The target is the oxalurate catabolism protein HpxZ.

Target sequence: MEINLPEVLAEVIAVFEQYEKALISNDVAVLDQLFWQSPHTIRYGATENLYGYDAIVKFRASRSAIGLDRILKNTVITTYGRDFATANTEFVRANKTGRQSQTWMRTSDGWRVVAAHVSSI

Starting minibinder sequence: QNSSQYEIYLEAAEELVRRLLKILKRGGKGSKKEFKRLFKRFMYAYYFYLKNKKEAEKYKKKQ

Backbone model:
């Protein structure tokens, strides 16, 4: 299995940066587009467990835009073959340390998050 | 600080440069489109390298 093929890694870097830009600007449309539109998509947050795309979209529509800024640290993106990747990062937000894991899959429409987990330390 | 991690992004960028040079040597139909696509990928990898290196250097300056 090829790990971190240069062109595949660069593709995932691009969608990861799009996600981060959309997050700190609370661009809900872009955030929703980057998640896989499926009942199997899961996002665990600090206080919520979201099962399925519809739950994720509903949660994002109600979330405050205040306090979304963060600084990323120790970001690790790894690609496995051509269609699967993980992105793992630490972050600091409002003087609190957290981490986020994302599972990315290549679909016919591009890269999509199929699972995500955010937690505070 | 894990300095080896952002070096992976630089290695990817360097490989993409080598591929861009091969496209230029080959030429031919569709080489401009292929070059543009791959150049964009190079830019993302190199930008990501610089960004993560800068973040790592902030920790050193706070020492």

All structures and changes in binding described here are computational predictions, and none is an experimental observation.

What does Ala12Ile do in the binder's first helix? The modelled interface deteriorates sharply. Ala12 rests against the target's Pro6, whereas the isoleucine variant has no reliably predicted binding position. A methyl group needs little room, so the larger, branched side chain probably crowds a close approach between the two proteins.

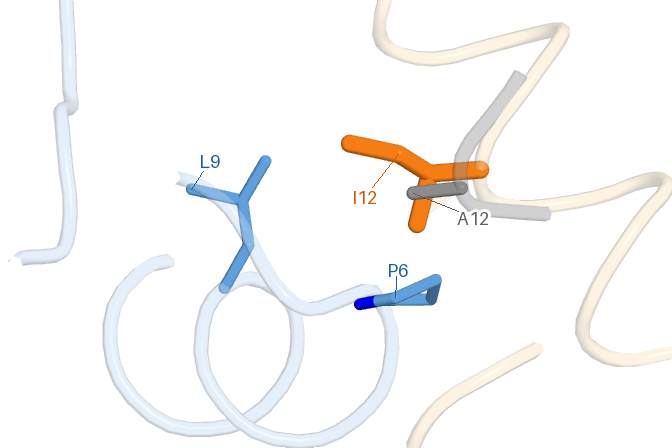
Ala12Ile near the target's Pro6 and Leu9, with the old side chain in gray, the new one in orange and target residues in blue. Here and below, any dashes link polar atoms that lie close in one sampled model; the text counts only contacts that most of the models share.

How does the binder fare with Tyr9Leu + Leu38Val? It ranks lower than the parent sequence, and its placement becomes uncertain. Tyr9, in the first helix, lies against the target's Leu9 and hydrogen-bonds to the backbone of target residues Thr75 and Ile77. Leu38, in the second helix, has no consistent contact. Leucine cannot make the tyrosine's side-chain hydrogen bonds, which is the likelier explanation, although this trial does not separate the substitutions.

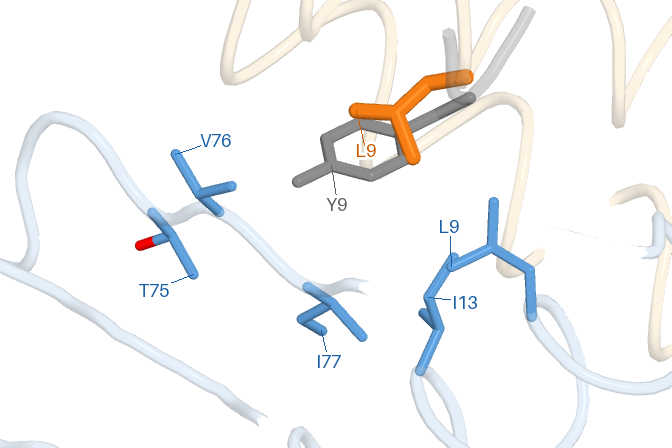
Tyr9Leu with the target's Leu9, Ile13, Thr75, Val76 and Ile77.

What follows from Arg41Ala + Phe48Trp, both in the second helix? The modelled interface deteriorates, leaving no dependable arrangement of the complex. In the parent sequence, Arg41 touches the target's Ala10 and Glu11, while Phe48 nestles among its Ile13, Phe16, Glu17, Thr75 and Ile77. Alanine may give up useful surface, tryptophan may overfill its site, or both.

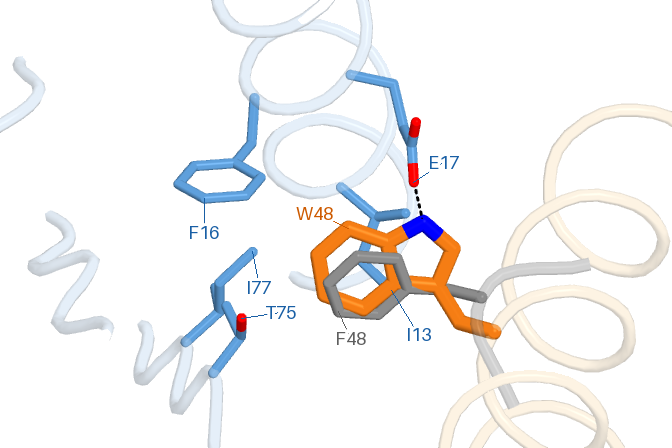
Phe48Trp with the target's Ile13, Phe16, Glu17, Thr75 and Ile77.

Does Tyr59Phe, near the end of the second helix, make a difference? The ranking is essentially unchanged. Either ring lies against the target's Lys73, suggesting that the tyrosine hydroxyl adds little. The parent sequence stays as it is.

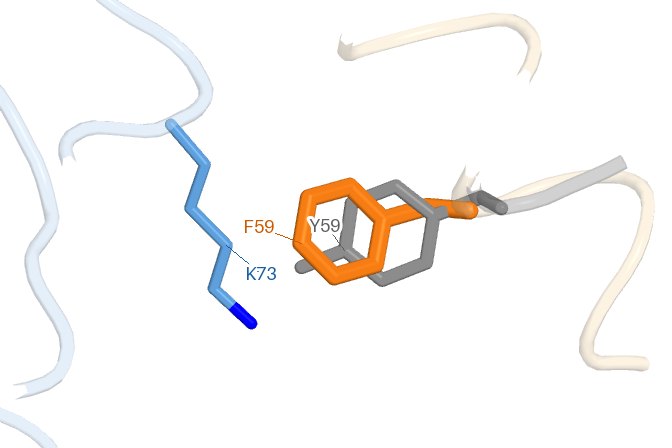
Tyr59Phe beside the target's Lys73.

What happens with Ala12Asp? The design ranks far lower. The alanine's contact with the target's Pro6 gives way to a complex that cannot be placed with confidence. Aspartate adds both bulk and a charge that is costly to bury against a nonpolar ring, and either could be responsible.

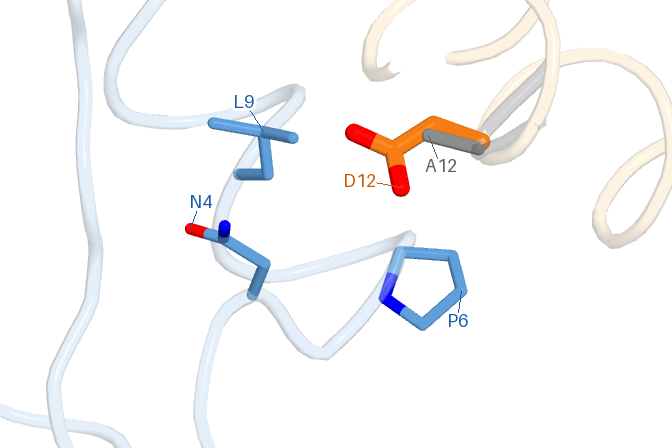
Ala12Asp laid onto the parent's pose, near the target's Asn4, Pro6 and Leu9.

What is the effect of Leu16Phe in the first helix? The modelled interface deteriorates. Leu16 sits against the target's Pro6 and Glu7, but with phenylalanine the binder's position is unresolved. Both residues are hydrophobic, so the difficulty is probably the size and shape of the rigid ring.

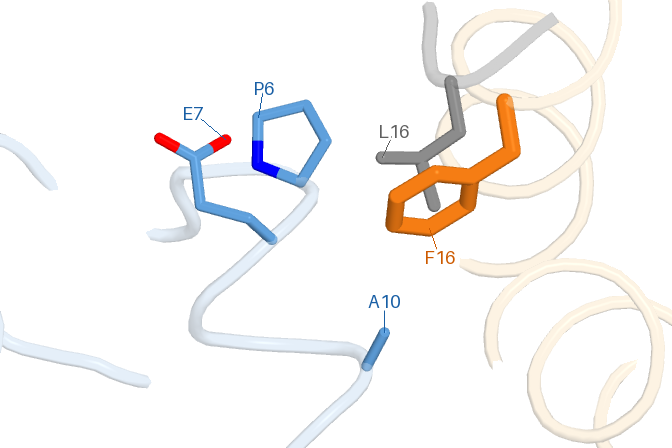
Leu16Phe with the target's Pro6, Glu7 and Ala10.

How does Lys51Arg + Tyr59Glu in the second helix compare? The modelled interface improves, and this design becomes the parent sequence. Arg51 keeps the salt bridge that lysine made with the target's Glu17, and Glu59 replaces simple contact with the target's Lys73 by a salt bridge. Elsewhere, the binder's Ile8 gains contact with target Leu9, and Ala12 with target Leu9 and Ala10, while the binder's Leu16 loses touch with target Glu7. The new charge pair is a plausible cause, but so is arginine's broader hydrogen-bonding group, and neither is tested alone.

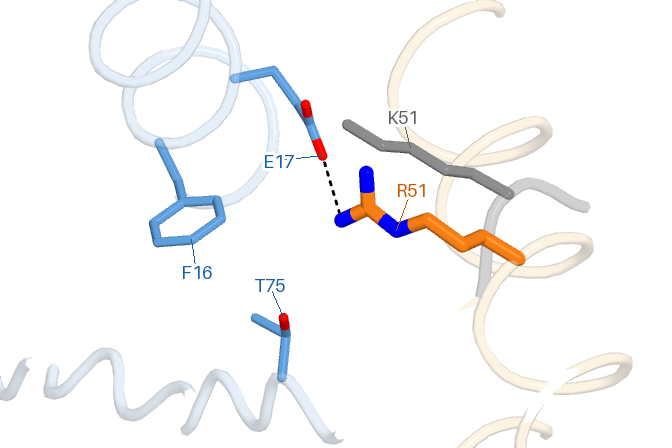
Lys51Arg with the target's Phe16, Glu17 and Thr75.

Where does Ala12Asn leave the design? It ranks far below the new parent sequence, with no trustworthy docking position. The binder's Ala12 now touches the target's Pro6, Leu9 and Ala10. Asparagine is neutral, so charge alone cannot explain the losses at this position. Isoleucine, aspartate and asparagine are all larger than alanine, which points to a shortage of space.

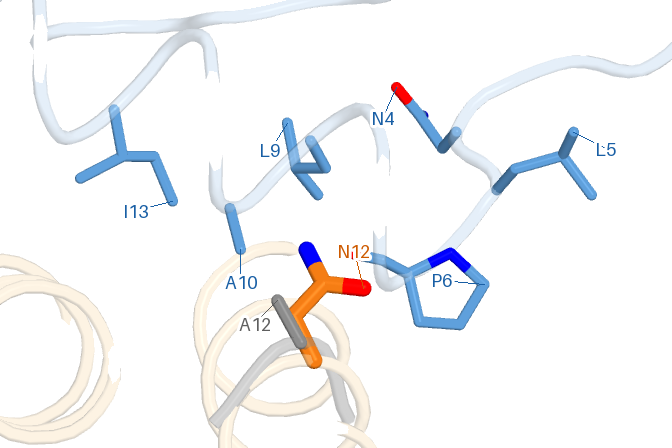
Ala12Asn laid onto the parent's pose, near target residues including Pro6, Leu9 and Ala10.

What does Asn52Pro do in the second helix? The modelled interface deteriorates greatly, and the binder's placement is in doubt. Asn52 only grazes the target's Thr75, so that contact hardly accounts for the loss. Proline lacks the backbone hydrogen needed for helical hydrogen bonding, and it may distort the stretch carrying the binder's Phe48 and Arg51.

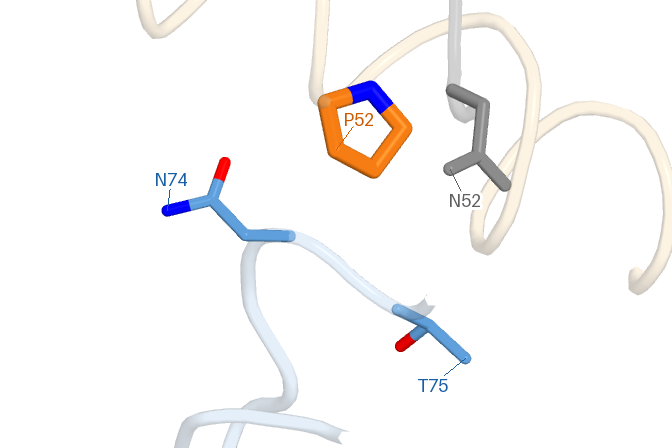
Asn52Pro beside the target's Asn74 and Thr75.

How does Arg19His + Phe48Asn, one substitution in each helix, turn out? The variant ranks much lower and has no clear binding arrangement. In the parent sequence, Arg19 forms a salt bridge with the target's Glu7, and Phe48 contacts its Ile13, Thr75 and Ile77. Histidine is shorter than arginine and mostly uncharged, while asparagine puts a small polar group on a largely hydrophobic patch. This trial alone cannot apportion the loss.

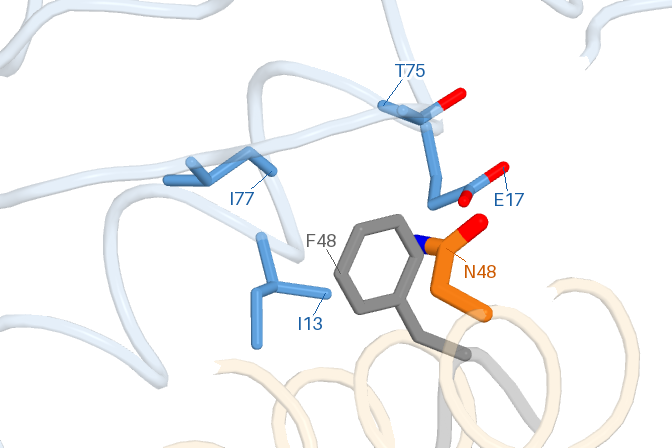
Phe48Asn laid onto the parent's pose, with the target's Ile13, Glu17, Thr75 and Ile77.

What comes of Arg41Pro? The modelled interface deteriorates severely. Arg41 lies against the target's Glu11 and forms a salt bridge with it, whereas proline merely brushes target Ala10. The binder's Ile8 also loses target Leu9, and Ala12 loses target Leu9 and Ala10. Proline probably both covers too little surface and disturbs the second helix.

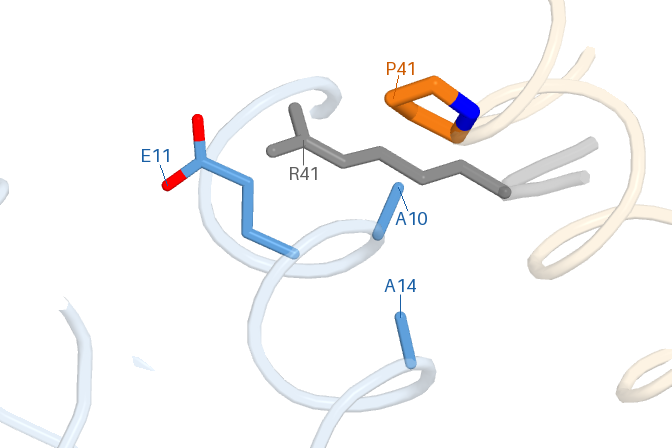
Arg41Pro with the target's Ala10, Glu11 and Ala14.

What about Phe48Leu? It ranks far lower than the parent sequence. The binder's phenylalanine spans the target's Ile13, Thr75 and Ile77, and with leucine no convincing complex is predicted. Here the substitution stands alone and keeps the hydrophobic character, so the site seems to need the ring's size and flat shape. The losses involving tryptophan and asparagine are consistent with that reading.

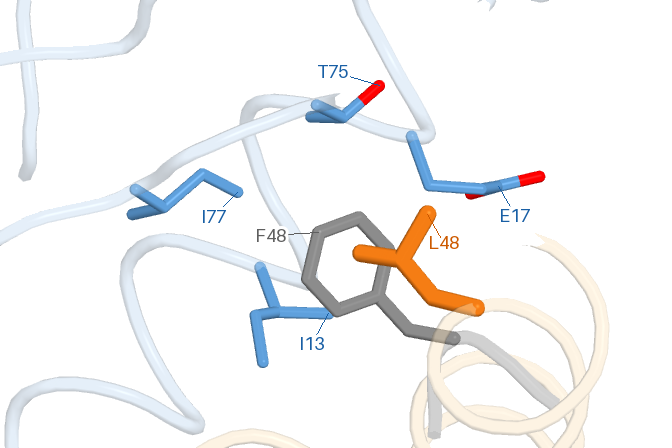
Phe48Leu with the target's Ile13, Glu17, Thr75 and Ile77.

How does the design respond to Glu11Tyr in the binder's first helix? The ranking holds about level, and the substitution is not kept. Glutamate and tyrosine each just skim the target's Pro6. The position appears too peripheral for either a charge or a ring to matter much.

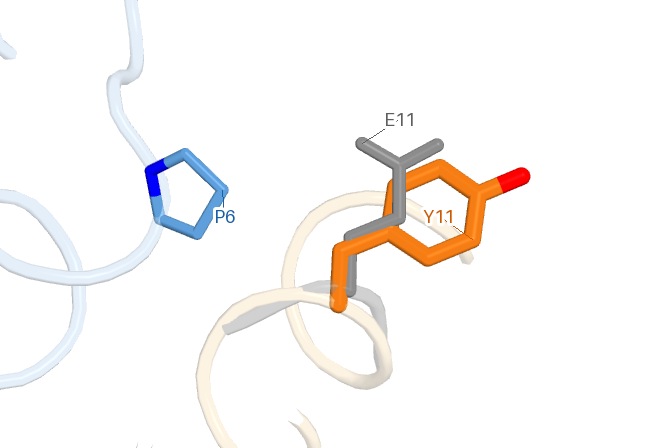
Glu11Tyr near the target's Pro6.

What results from Ile8Val + Ala12Arg, a turn apart in the first helix? The modelled interface deteriorates steeply, and the binding position becomes unreliable. In the parent sequence, Ile8 touches the target's Asn4 and Leu9, and Ala12 its Pro6, Leu9 and Ala10. The shorter valine may contribute, but the earlier trials at position 12 make the long, charged arginine the stronger suspect.

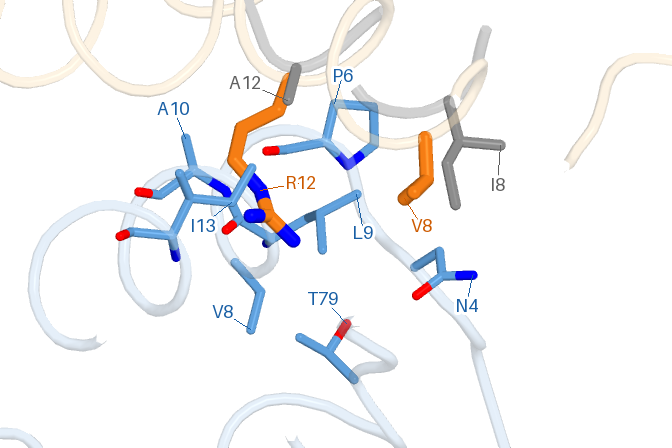
Ile8Val + Ala12Arg laid onto the parent's pose, near target residues including Asn4, Pro6, Leu9 and Ala10.

What does Tyr44Ile change in the second helix? The design ranks about the same, so the parent sequence is retained. Tyrosine contacts the target's Ala14, Glu17 and Gln18, while isoleucine contacts its Ala10, Ile13 and Ala14. The binder's Ile8 loses target Leu9, and Ala12 loses target Leu9 and Ala10. One patch of contact seems to be traded for another of similar value.

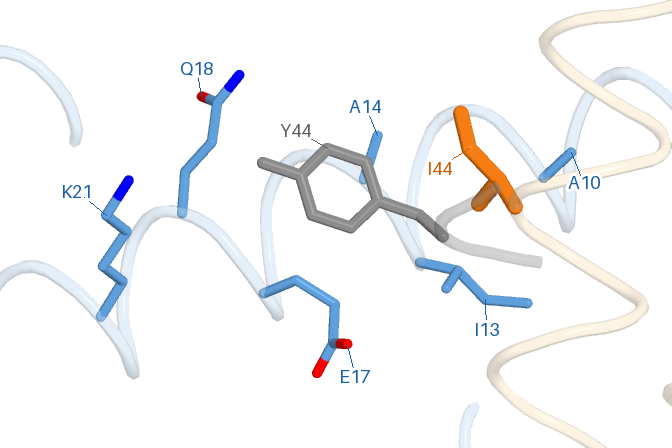
Tyr44Ile with target residues including Ala10, Ile13, Ala14, Glu17 and Gln18.

How does Arg41Leu fare? The modelled interface improves greatly, and the variant becomes the parent sequence. Leucine gives up the salt bridge with the target's Glu11 but lies against both that residue and target Ala10. Meanwhile the binder's Arg37, one turn earlier, gains salt bridges with target Glu7 and Glu11. Leucine probably suits the small nonpolar patch while leaving the acids to Arg37, and unlike proline it favors a helix. The Ile8 and Ala12 contacts that vanish with Arg41Pro vanish here too, so they are unlikely to decide either outcome.

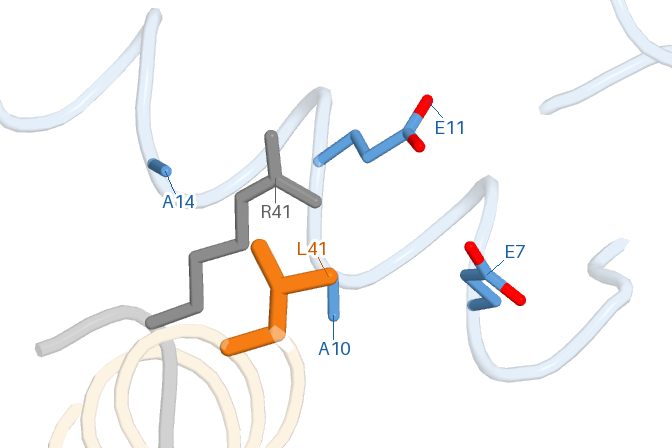
Arg41Leu with the target's Glu7, Ala10, Glu11 and Ala14.

What is the effect of Arg19Asn in the first helix? The ranking hardly moves, and the substitution is not carried forward. Arginine's salt bridge with the target's Glu7 disappears, and asparagine makes no lasting contact. That bridge seems dispensable in this parent sequence, perhaps because the binder's Arg37 also pairs with Glu7.

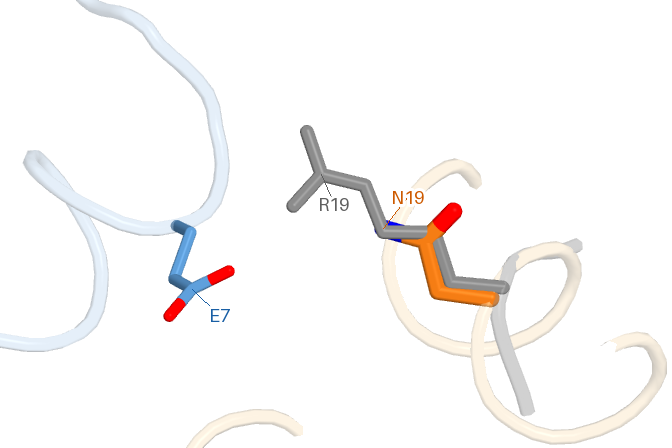
Arg19Asn near the target's Glu7.

What happens with Leu16Tyr? The design ranks far lower. Leucine touches the target's Glu7, and tyrosine keeps that contact, hydrogen-bonds to the Glu7 backbone and reaches target Ala10. The binder's Ile8 regains target Leu9, and Ala12 regains target Leu9 and Ala10. However, the binder's Tyr9 loses its hydrogen bond to target Thr75, and Arg37 loses both salt bridges. As with phenylalanine, the ring probably fits poorly, here gaining contacts at the expense of more valuable ones.

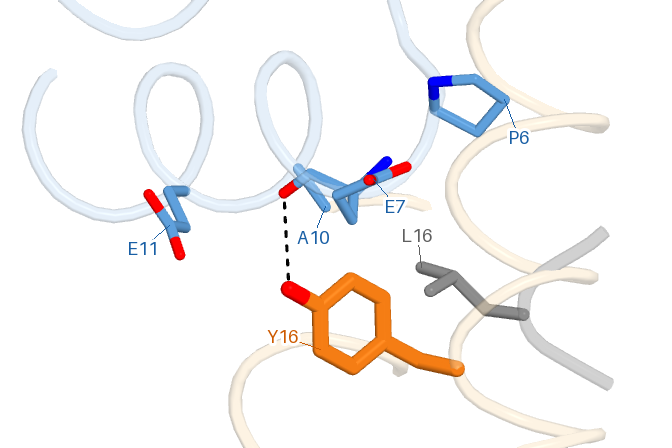
Leu16Tyr with the target's Pro6, Glu7, Ala10 and Glu11.

The best design overall carries Arg41Leu + Lys51Arg + Tyr59Glu. It ranks far above the starting design, and its interface is predicted with confidence.

Final sequence: QNSSQYEIYLEAAEELVRRLLKILKRGGKGSKKEFKRLFKLFMYAYYFYLRNKKEAEKEKKKQ

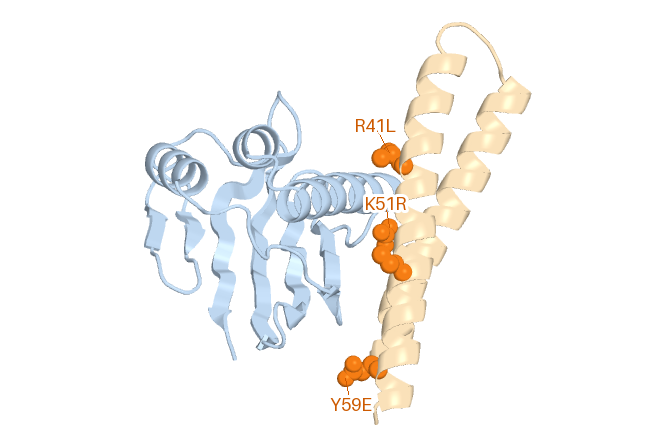
The final complex, with the target in pale blue, the binder in pale orange and the side chains changed by Arg41Leu + Lys51Arg + Tyr59Glu as orange spheres.

Against HpxZ, the predictions favor closely fitted nonpolar side chains along the target helix that begins at Pro6 and the neighboring segment from Thr75 to Ile77. The binder needs a small residue at position 12, where alanine meets target Pro6, and phenylalanine at 48, against target Ile13, Phe16 and Ile77. Leucine is preferred at 16, beside target Glu7, and at 41, over target Ala10. The binder's Tyr9 appears worth keeping for its hydrogen bonds to the target backbone, although it is only replaced as part of a pair.

Around this core, the predictions favor complementary charges: binder Arg37 with target Glu7 and Glu11, binder Arg51 with target Glu17, and binder Glu59 with target Lys73, the last two supported only jointly. Binder positions 11, 19 and 44 each tolerate a quite different side chain. The changes to avoid are enlarging position 12, placing an aromatic ring at 16, replacing the phenylalanine at 48, and putting proline into the second helix.